Designing a nanobody against a Pseudonocardia MmcQ/YjbR protein

The target is an MmcQ/YjbR family DNA-binding protein from Pseudonocardia.

Target sequence: MAVIEDVRPLGAGLERSYQVYVRGRLKFRVKQIVYVAFSLDESVMGFAFPKEERAALVASEPHKFQMPSASDMRFNWVHADLAALDPTEARELVVDAWRMVVPKKLCRAYNLTHPNGPG

Starting nanobody: QVQLVETGGGLVQAGGSLRLSCAASGSLSSVDNVGWFRQAPGKEREFVATITWSGGNAYYADSVKGRFTISRDNGKNMVYLQMHSLKPEDTAIYYCAARRRGQRMWSPPNAYWGQGTQVTVSS

Backbone model:
């Protein structure tokens, strides 16, 4: 069972990443791109994920993942219920979302220092 | 490294059937899922069906449920997409992809991709 505290440090710790609150909701950004956002009650994590592939993710694990709201369907975005995730899985999803918004050079540098993932 | 070669595409009338084949070779222990995606001209690539490499669990896009079946032939390293009740909207290039173990995304380098096979459904 994952909680926001399992992933919160990544929002400031990943290269070029910073945290911001918008109307009480925590978001992780690189430049002006939000790649992770949390619901106000912190139970749902929205994260960057390719929109062409998210249906496959949701279909395979519907207890963990859900399609985004109708207004967000046009973005590379998907939702997860944090309580349905292991903490390691939650961290992996955050790092994968971050990889979508940074240059490949940073992804390679991260992989060299984290051969077994974020832990 | 994994190589994927698609065959079985062609021209078929609406209501017809086709069976697509994907021959996989190389380091197959490094992949956990194989799937079919399709792309029509001017549209984004979309998920069609996936199957787990072991266990054979299949998942389908809503637009193809009940009409398409994905399957795997153990021992031949083949994945098939059996298509029935084809519609003009199914016209696309169909790609086979094999996703690396531990990955959730299908974009390179997370997955290996074939070159695709054309399916054309005429009305």
């Amino acid at each position: 069972m994952a909680v926001i505290e399992d992933v919160r440090p990544l929002g400031a710790g990943l290269e070029r990443s910073y945290q911001v609150y918008v109307r009480g909701r925590l978001k992780f950004r690189v430049k002006q791109i939000v790649y992770v956002a949390f619901s106000l009650d912190e139970s749902v994590m929205g994260f960057a994920f390719p929109k062409e592939e998210r249906a496959a993710l949701v279909a395979s694990e519907p207890h963990k993942f859900q399609m985004p709201s109708a207004s967000d369907m046009r973005f590379n975005w998907v939702h997860a219920d944090l309580a349905a995730l292991d903490p390691t899985e939650a961290r992996e999803l955050v790092v994968d979302a971050w990889r979508m918004v940074v240059p490949k050079k940073l992804c390679r540098a991260y992989n060299l220092t984290h051969p077994n993932g974020p832990g | 490294q994994v190589q994927l070669v698609e065959t079985g595409g062609g021209l078929v009338q609406a209501g017809g059937s086709l069976r697509l084949s994907c021959a996989a070779s190389g380091s197959l222990s490094s992949v956990d899922n194989v799937g079919w995606f399709r792309q029509a001209p001017g549209k984004e690539r979309e998920f069609v069906a996936t199957i787990t490499w072991s266990g054979g669990n299949a998942y389908y896009a809503d637009s193809v449920k009940g009409r398409f079946t994905i399957s795997r032939d153990n021992g031949k390293n083949m994945v098939y997409l059996q298509m029935h009740s084809l519609k003009p909207e199914d016209t696309a290039i169909y790609y086979c992809a094999a996703r690396r173990r531990g990955q959730r995304m299908w974009s390179p380098p997370n997955a290996y991709w074939g070159q695709g096979t054309q399916v054309t459904v005429s009305s």

Every structure and binding effect described here is a computational prediction, and none has been measured.

1. The binder's Arg104, in the CDR3 loop, rests against target Glu89 and Leu93 and forms salt bridges with Glu89 and Glu92. Would the nanobody bind better or worse after Arg104Gly? Prediction: much worse. The variant has no reliable placement on the target. Glycine removes both the charge and the packing surface, and it may loosen the loop too. The starting design remains the current lead.

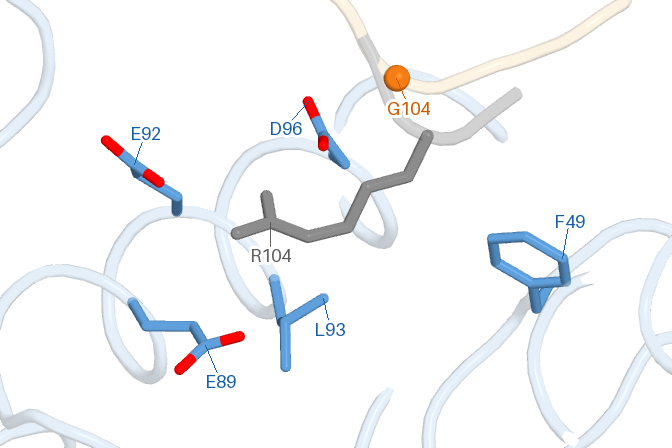
Arg104Gly laid onto the earlier pose, with the old side chain gray, the new residue orange, and target residues including Glu89, Glu92 and Leu93 blue. Here and below, any dashes link polar atoms that lie close in one sampled model; the text counts only contacts that most of the models share.

2. In CDR2, the binder's Tyr59 lies against target Ala59 and Ser60. Is binding up, down or flat after Tyr59Leu? Prediction: about flat. Leucine touches the same residues, while the binder's Glu44 leaves target Glu52 and settles against Lys51. This patch of small residues seems to accept a nonpolar side chain without needing a ring. The current lead keeps its tyrosine.

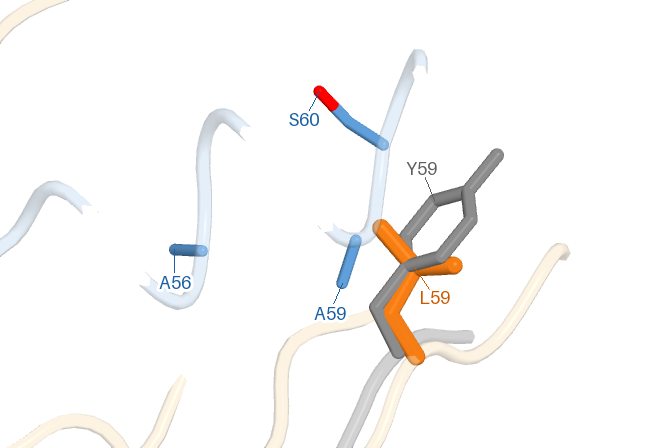
Tyr59Leu beside target Ala56, Ala59 and Ser60.

3. Arg104Leu puts a hydrophobic side chain where the binder's arginine pairs with target Glu89 and Glu92. Would it strengthen the grip? Prediction: no, the grip weakens. No dependable pose emerges, so the new contacts are unknown. Leucine could in principle suit target Leu93, but it offers the glutamates no partner, which may be the cost. The change is dropped.

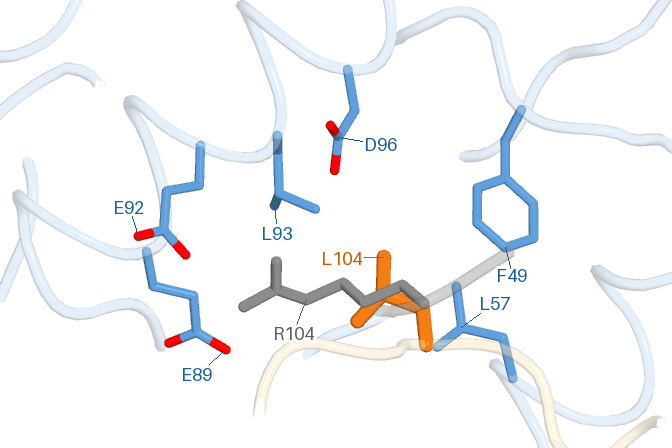
Arg104Leu with target Phe49, Leu57, Glu89, Glu92 and Leu93.

4. Arg104Tyr trades the same salt-bridging arginine for a ring tipped with a hydroxyl. Does it bring stronger binding than the current lead's? Prediction: no, binding weakens. Tyrosine nestles against target Leu57, Phe65, Glu89 and Leu93 and hydrogen bonds to Glu89, and the binder's Tyr59 gains a hydrogen bond to the backbone of target Ser60. These additions apparently cannot make up for the lost charge pairing, and arginine stays.

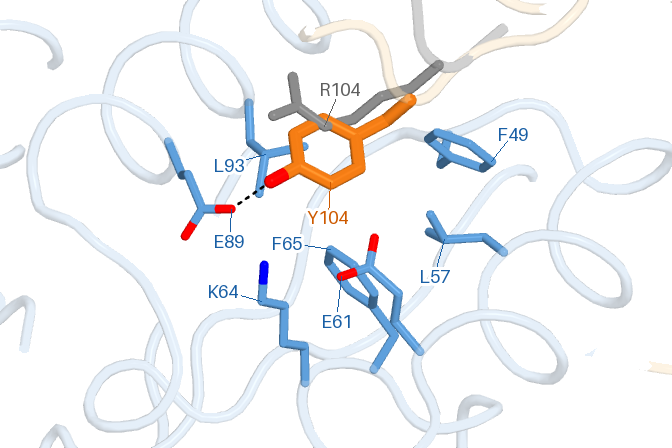
Arg104Tyr among target Leu57, Phe65, Glu89 and Leu93.

5. The binder's Trp106, in CDR3, leans on target Glu53 and hydrogen bonds to it through the backbone. What's the verdict on Trp106His? Prediction: strongly unfavourable, with far weaker binding. The variant cannot be placed with confidence and is set aside. Histidine has the same backbone, so the likely problem is its smaller, more polar ring, which may give the contact or the loop less support.

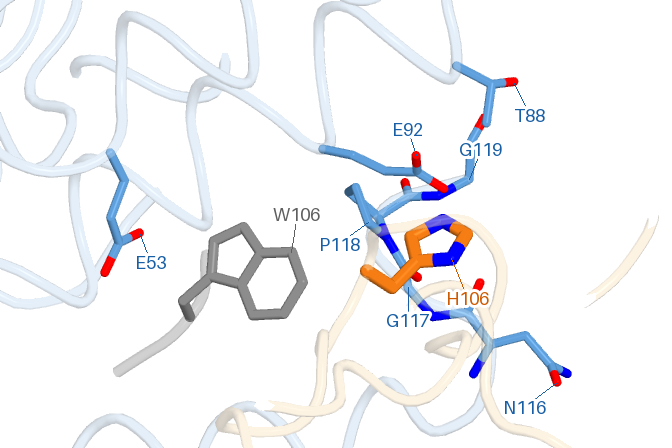
Trp106His overlaid on the earlier pose, with target residues including Glu53, Thr88 and Glu92.

6. Tyr59Arg brings a positive charge to the CDR2 position that touches target Ala59 and Ser60. Would the nanobody bind better or worse for it? Prediction: far worse. No trustworthy arrangement of the complex appears. Since leucine is tolerated here, the charge is a likelier culprit than the missing ring: neither alanine nor serine can balance it. Tyr59 is retained.

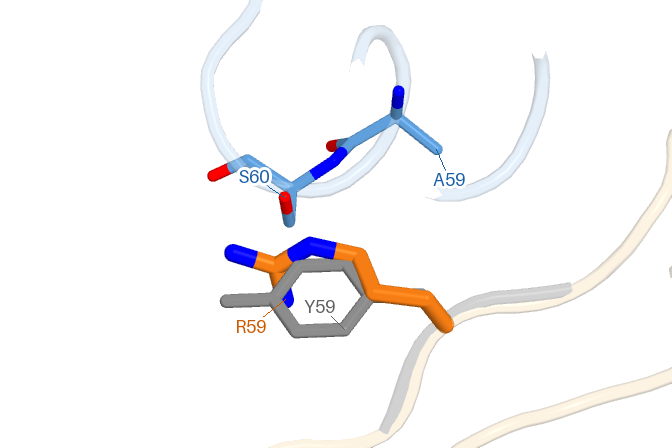
Tyr59Arg laid onto the earlier pose, next to target Ala59 and Ser60.

7. The binder's Ser107, in CDR3, also makes a backbone hydrogen bond to target Glu53. Up, down or flat: where does Ser107Glu take binding? Prediction: sharply down. The pose becomes uncertain, and the change is discarded. A plausible reading is that the new glutamate repels Glu53, although its extra bulk could also crowd a spot where the loop runs close to the target.

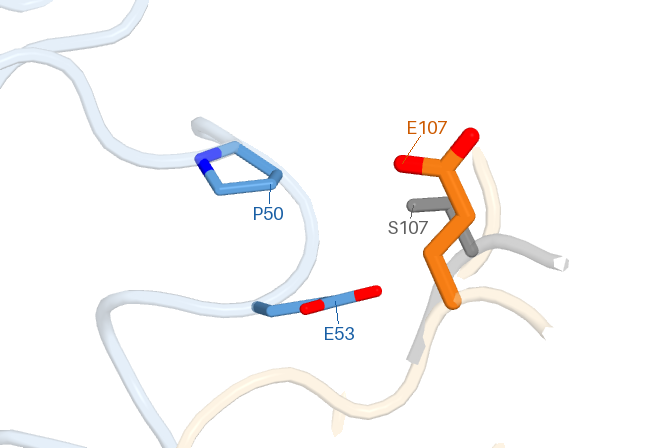
Ser107Glu with target Pro50 and Glu53.

8. Met105, in the binder's CDR3, touches target Phe49, Pro50, Asp96 and Met100. Would Met105Leu tighten the hold? Prediction: no, it loosens it. Leucine contacts target Phe49, Pro50 and Glu53, and the pose shifts. The binder's Thr50 and Tyr59 now reach target Ser60 and Pro62 respectively, and its Arg99 pairs with target Glu61. Meanwhile, binder Glu44 loses its salt bridge to Lys51 and its packing against Glu52, and binder Trp106 no longer rests on Glu53. Leucine's branched shape may fit poorly where a flexible chain sits comfortably. The current lead stands.

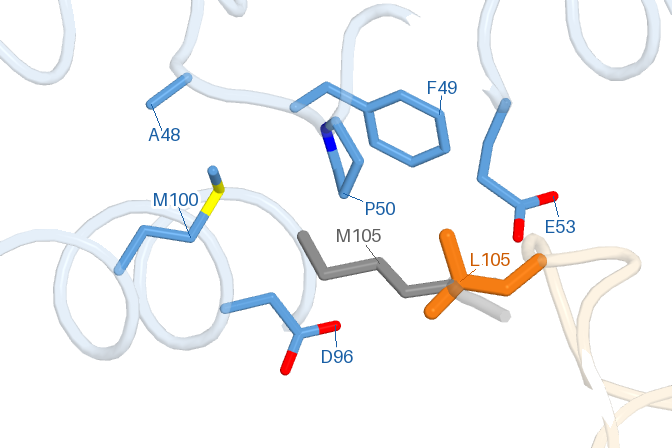
Met105Leu near target Phe49, Pro50, Glu53, Asp96 and Met100.

9. Trp106Tyr keeps an aromatic ring at the binder position that lies against target Glu53. Does this variant bind more strongly than the current lead? Prediction: no, binding is weaker. There is no secure pose to inspect. The predicted loss is milder than with histidine, suggesting that a larger, less polar ring replaces more of what tryptophan provides. Tryptophan stays.

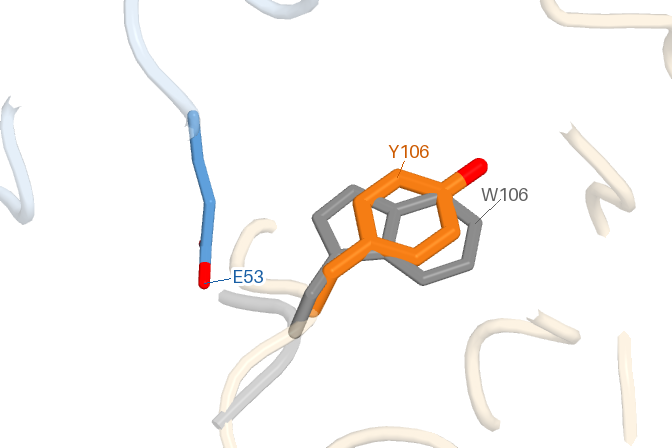
Trp106Tyr beside target Glu53.

10. Met105Arg places a long, charged side chain where the binder's methionine spans target Phe49, Pro50, Asp96 and Met100. What's the verdict? Prediction: unfavourable, with weaker binding. Arginine keeps only Phe49 and Pro50 and forms no salt bridge with Asp96. Its bulky, unpaired charge may be costly beside these nonpolar residues, and the change is not kept.

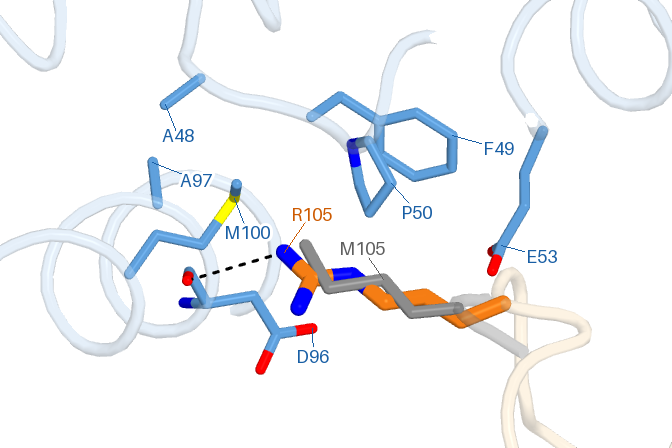
Met105Arg with target Phe49, Pro50, Asp96 and Met100.

11. Arg104Ser swaps the binder's long link to target Glu89, Glu92 and Leu93 for a short polar group. Better or worse binding? Prediction: much worse. The binder finds no convincing position, and the current lead is unchanged. Serine and glycine both fare worse than leucine and tyrosine, which suggests that side chain size matters here as well as charge.

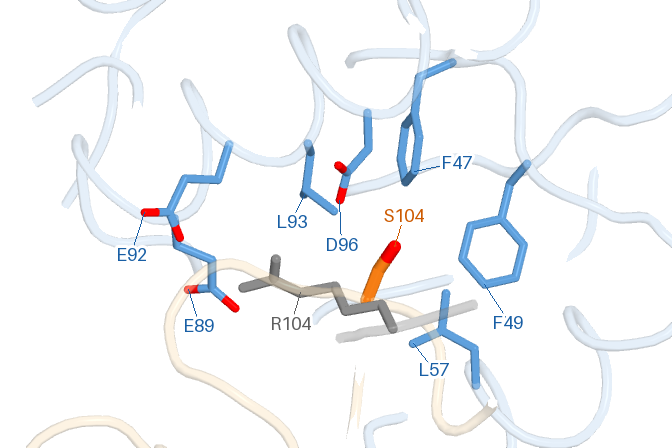
Arg104Ser amid target Phe49, Leu57, Glu89, Glu92 and Leu93.

12. Arg104Lys changes the shape of the binder's positive side chain, which meets target Glu89, Glu92 and Leu93. Does binding go up, go down or stay flat? Prediction: up. Lysine lies against target Phe49, Leu57 and Glu89, keeps the salt bridge to Glu89 and exchanges Glu92 for Glu61. Its slimmer chain may fit the hydrophobic surface while placing its charge between the acids, apparently outweighing the like charge of nearby target Lys64. This variant becomes the current lead.

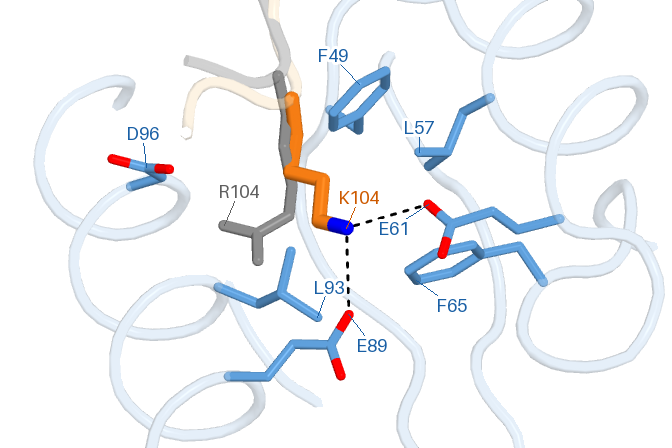
Arg104Lys among target Phe49, Leu57, Glu61 and Glu89.

13. With Lys104 in place, Trp106Lys replaces the binder's ring against target Glu53 with a positive charge. Would that strengthen the grip? Prediction: no, it weakens it greatly. The complex has no well-defined pose, and the change is dropped. An opposite charge near Glu53 seems a poor substitute for tryptophan's broad, rigid surface, in keeping with the histidine and tyrosine results.

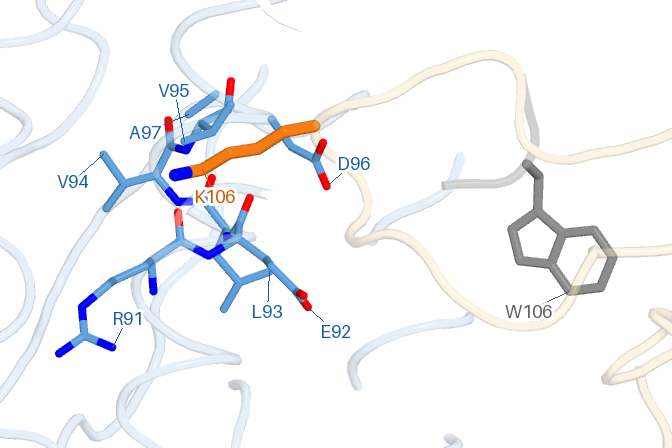
Trp106Lys superimposed on the earlier pose, with target residues Arg91 through Ala97.

14. The binder's Gly55, in CDR2, makes no lasting contact with the target. Does Gly55Asp give stronger binding than the current lead's? Prediction: yes, binding is stronger. Aspartate makes no consistent contact either, so the contacts do not explain the gain. An effect on loop shape or overall charge is possible. Asp55 joins Lys104 in the current lead.

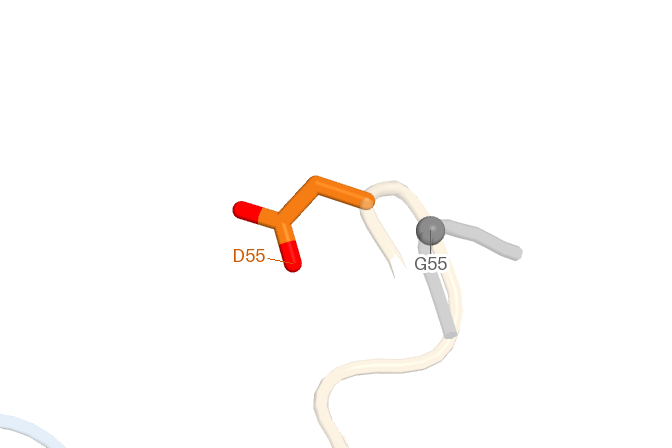
Gly55Asp, with no target residue close enough to be drawn.

15. Met105Gln puts a neutral amide in place of the binder's methionine, which touches target Phe49, Pro50, Asp96 and Met100. What's the verdict on this change? Prediction: favourable, as binding improves. Glutamine touches just Phe49 and Pro50, as arginine does, so contacts alone cannot account for the difference. It may help that glutamine is uncharged and close to methionine in length and flexibility. The change is carried forward.

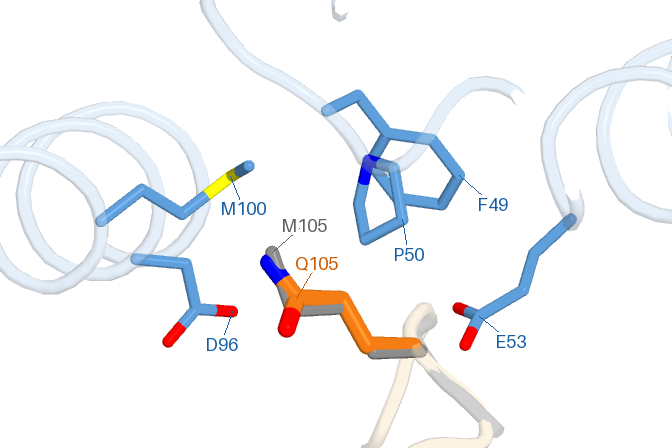
Met105Gln beside target Phe49, Pro50, Glu53, Asp96 and Met100.

The best design overall is Gly55Asp + Arg104Lys + Met105Gln. It is predicted to bind far better than the starting nanobody, and its interface is modelled with confidence.

Final sequence: QVQLVETGGGLVQAGGSLRLSCAASGSLSSVDNVGWFRQAPGKEREFVATITWSDGNAYYADSVKGRFTISRDNGKNMVYLQMHSLKPEDTAIYYCAARRRGQKQWSPPNAYWGQGTQVTVSS

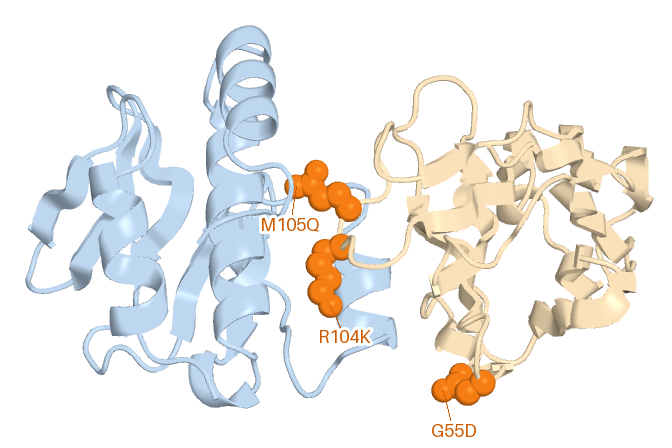
The whole final complex, with the target pale blue, the binder pale orange and the side chains that differ from the start as orange spheres.

What does this target want from a binder? The predictions favour an interface carried by CDR3 positions 104 to 107. Position 104 does best with a long, positive side chain, especially lysine, which in the final model pairs with target Glu61 and Glu89 while lying against Phe49, Leu57, Phe65 and Leu93. Position 105 favours a flexible, neutral chain against target Phe49 and Pro50, with glutamine ahead of methionine. Trp106 and Ser107 hold target Glu53 through backbone hydrogen bonds, and no replacement tried matches either.

Around that core, binder position 59 accepts tyrosine or leucine against target Ala59 and Ser60, and aspartate is favoured over glycine at binder position 55 for reasons that remain unclear. In the framework, Phe47 covers target Ala55, Ala56 and Ala59, and Glu44 pairs with target Lys51, though no variant tests either.

The predictions argue against uncharged residues at 104, above all tiny ones, against leucine at 105, and against smaller rings at 106. They also warn against adding charge freely: arginine at 59 or 105, lysine at 106 and glutamate at 107 all weaken predicted binding. Although this site is rich in acidic residues, positive charge is favoured only at 104 among the positions where it is tried, and there it has partners within reach.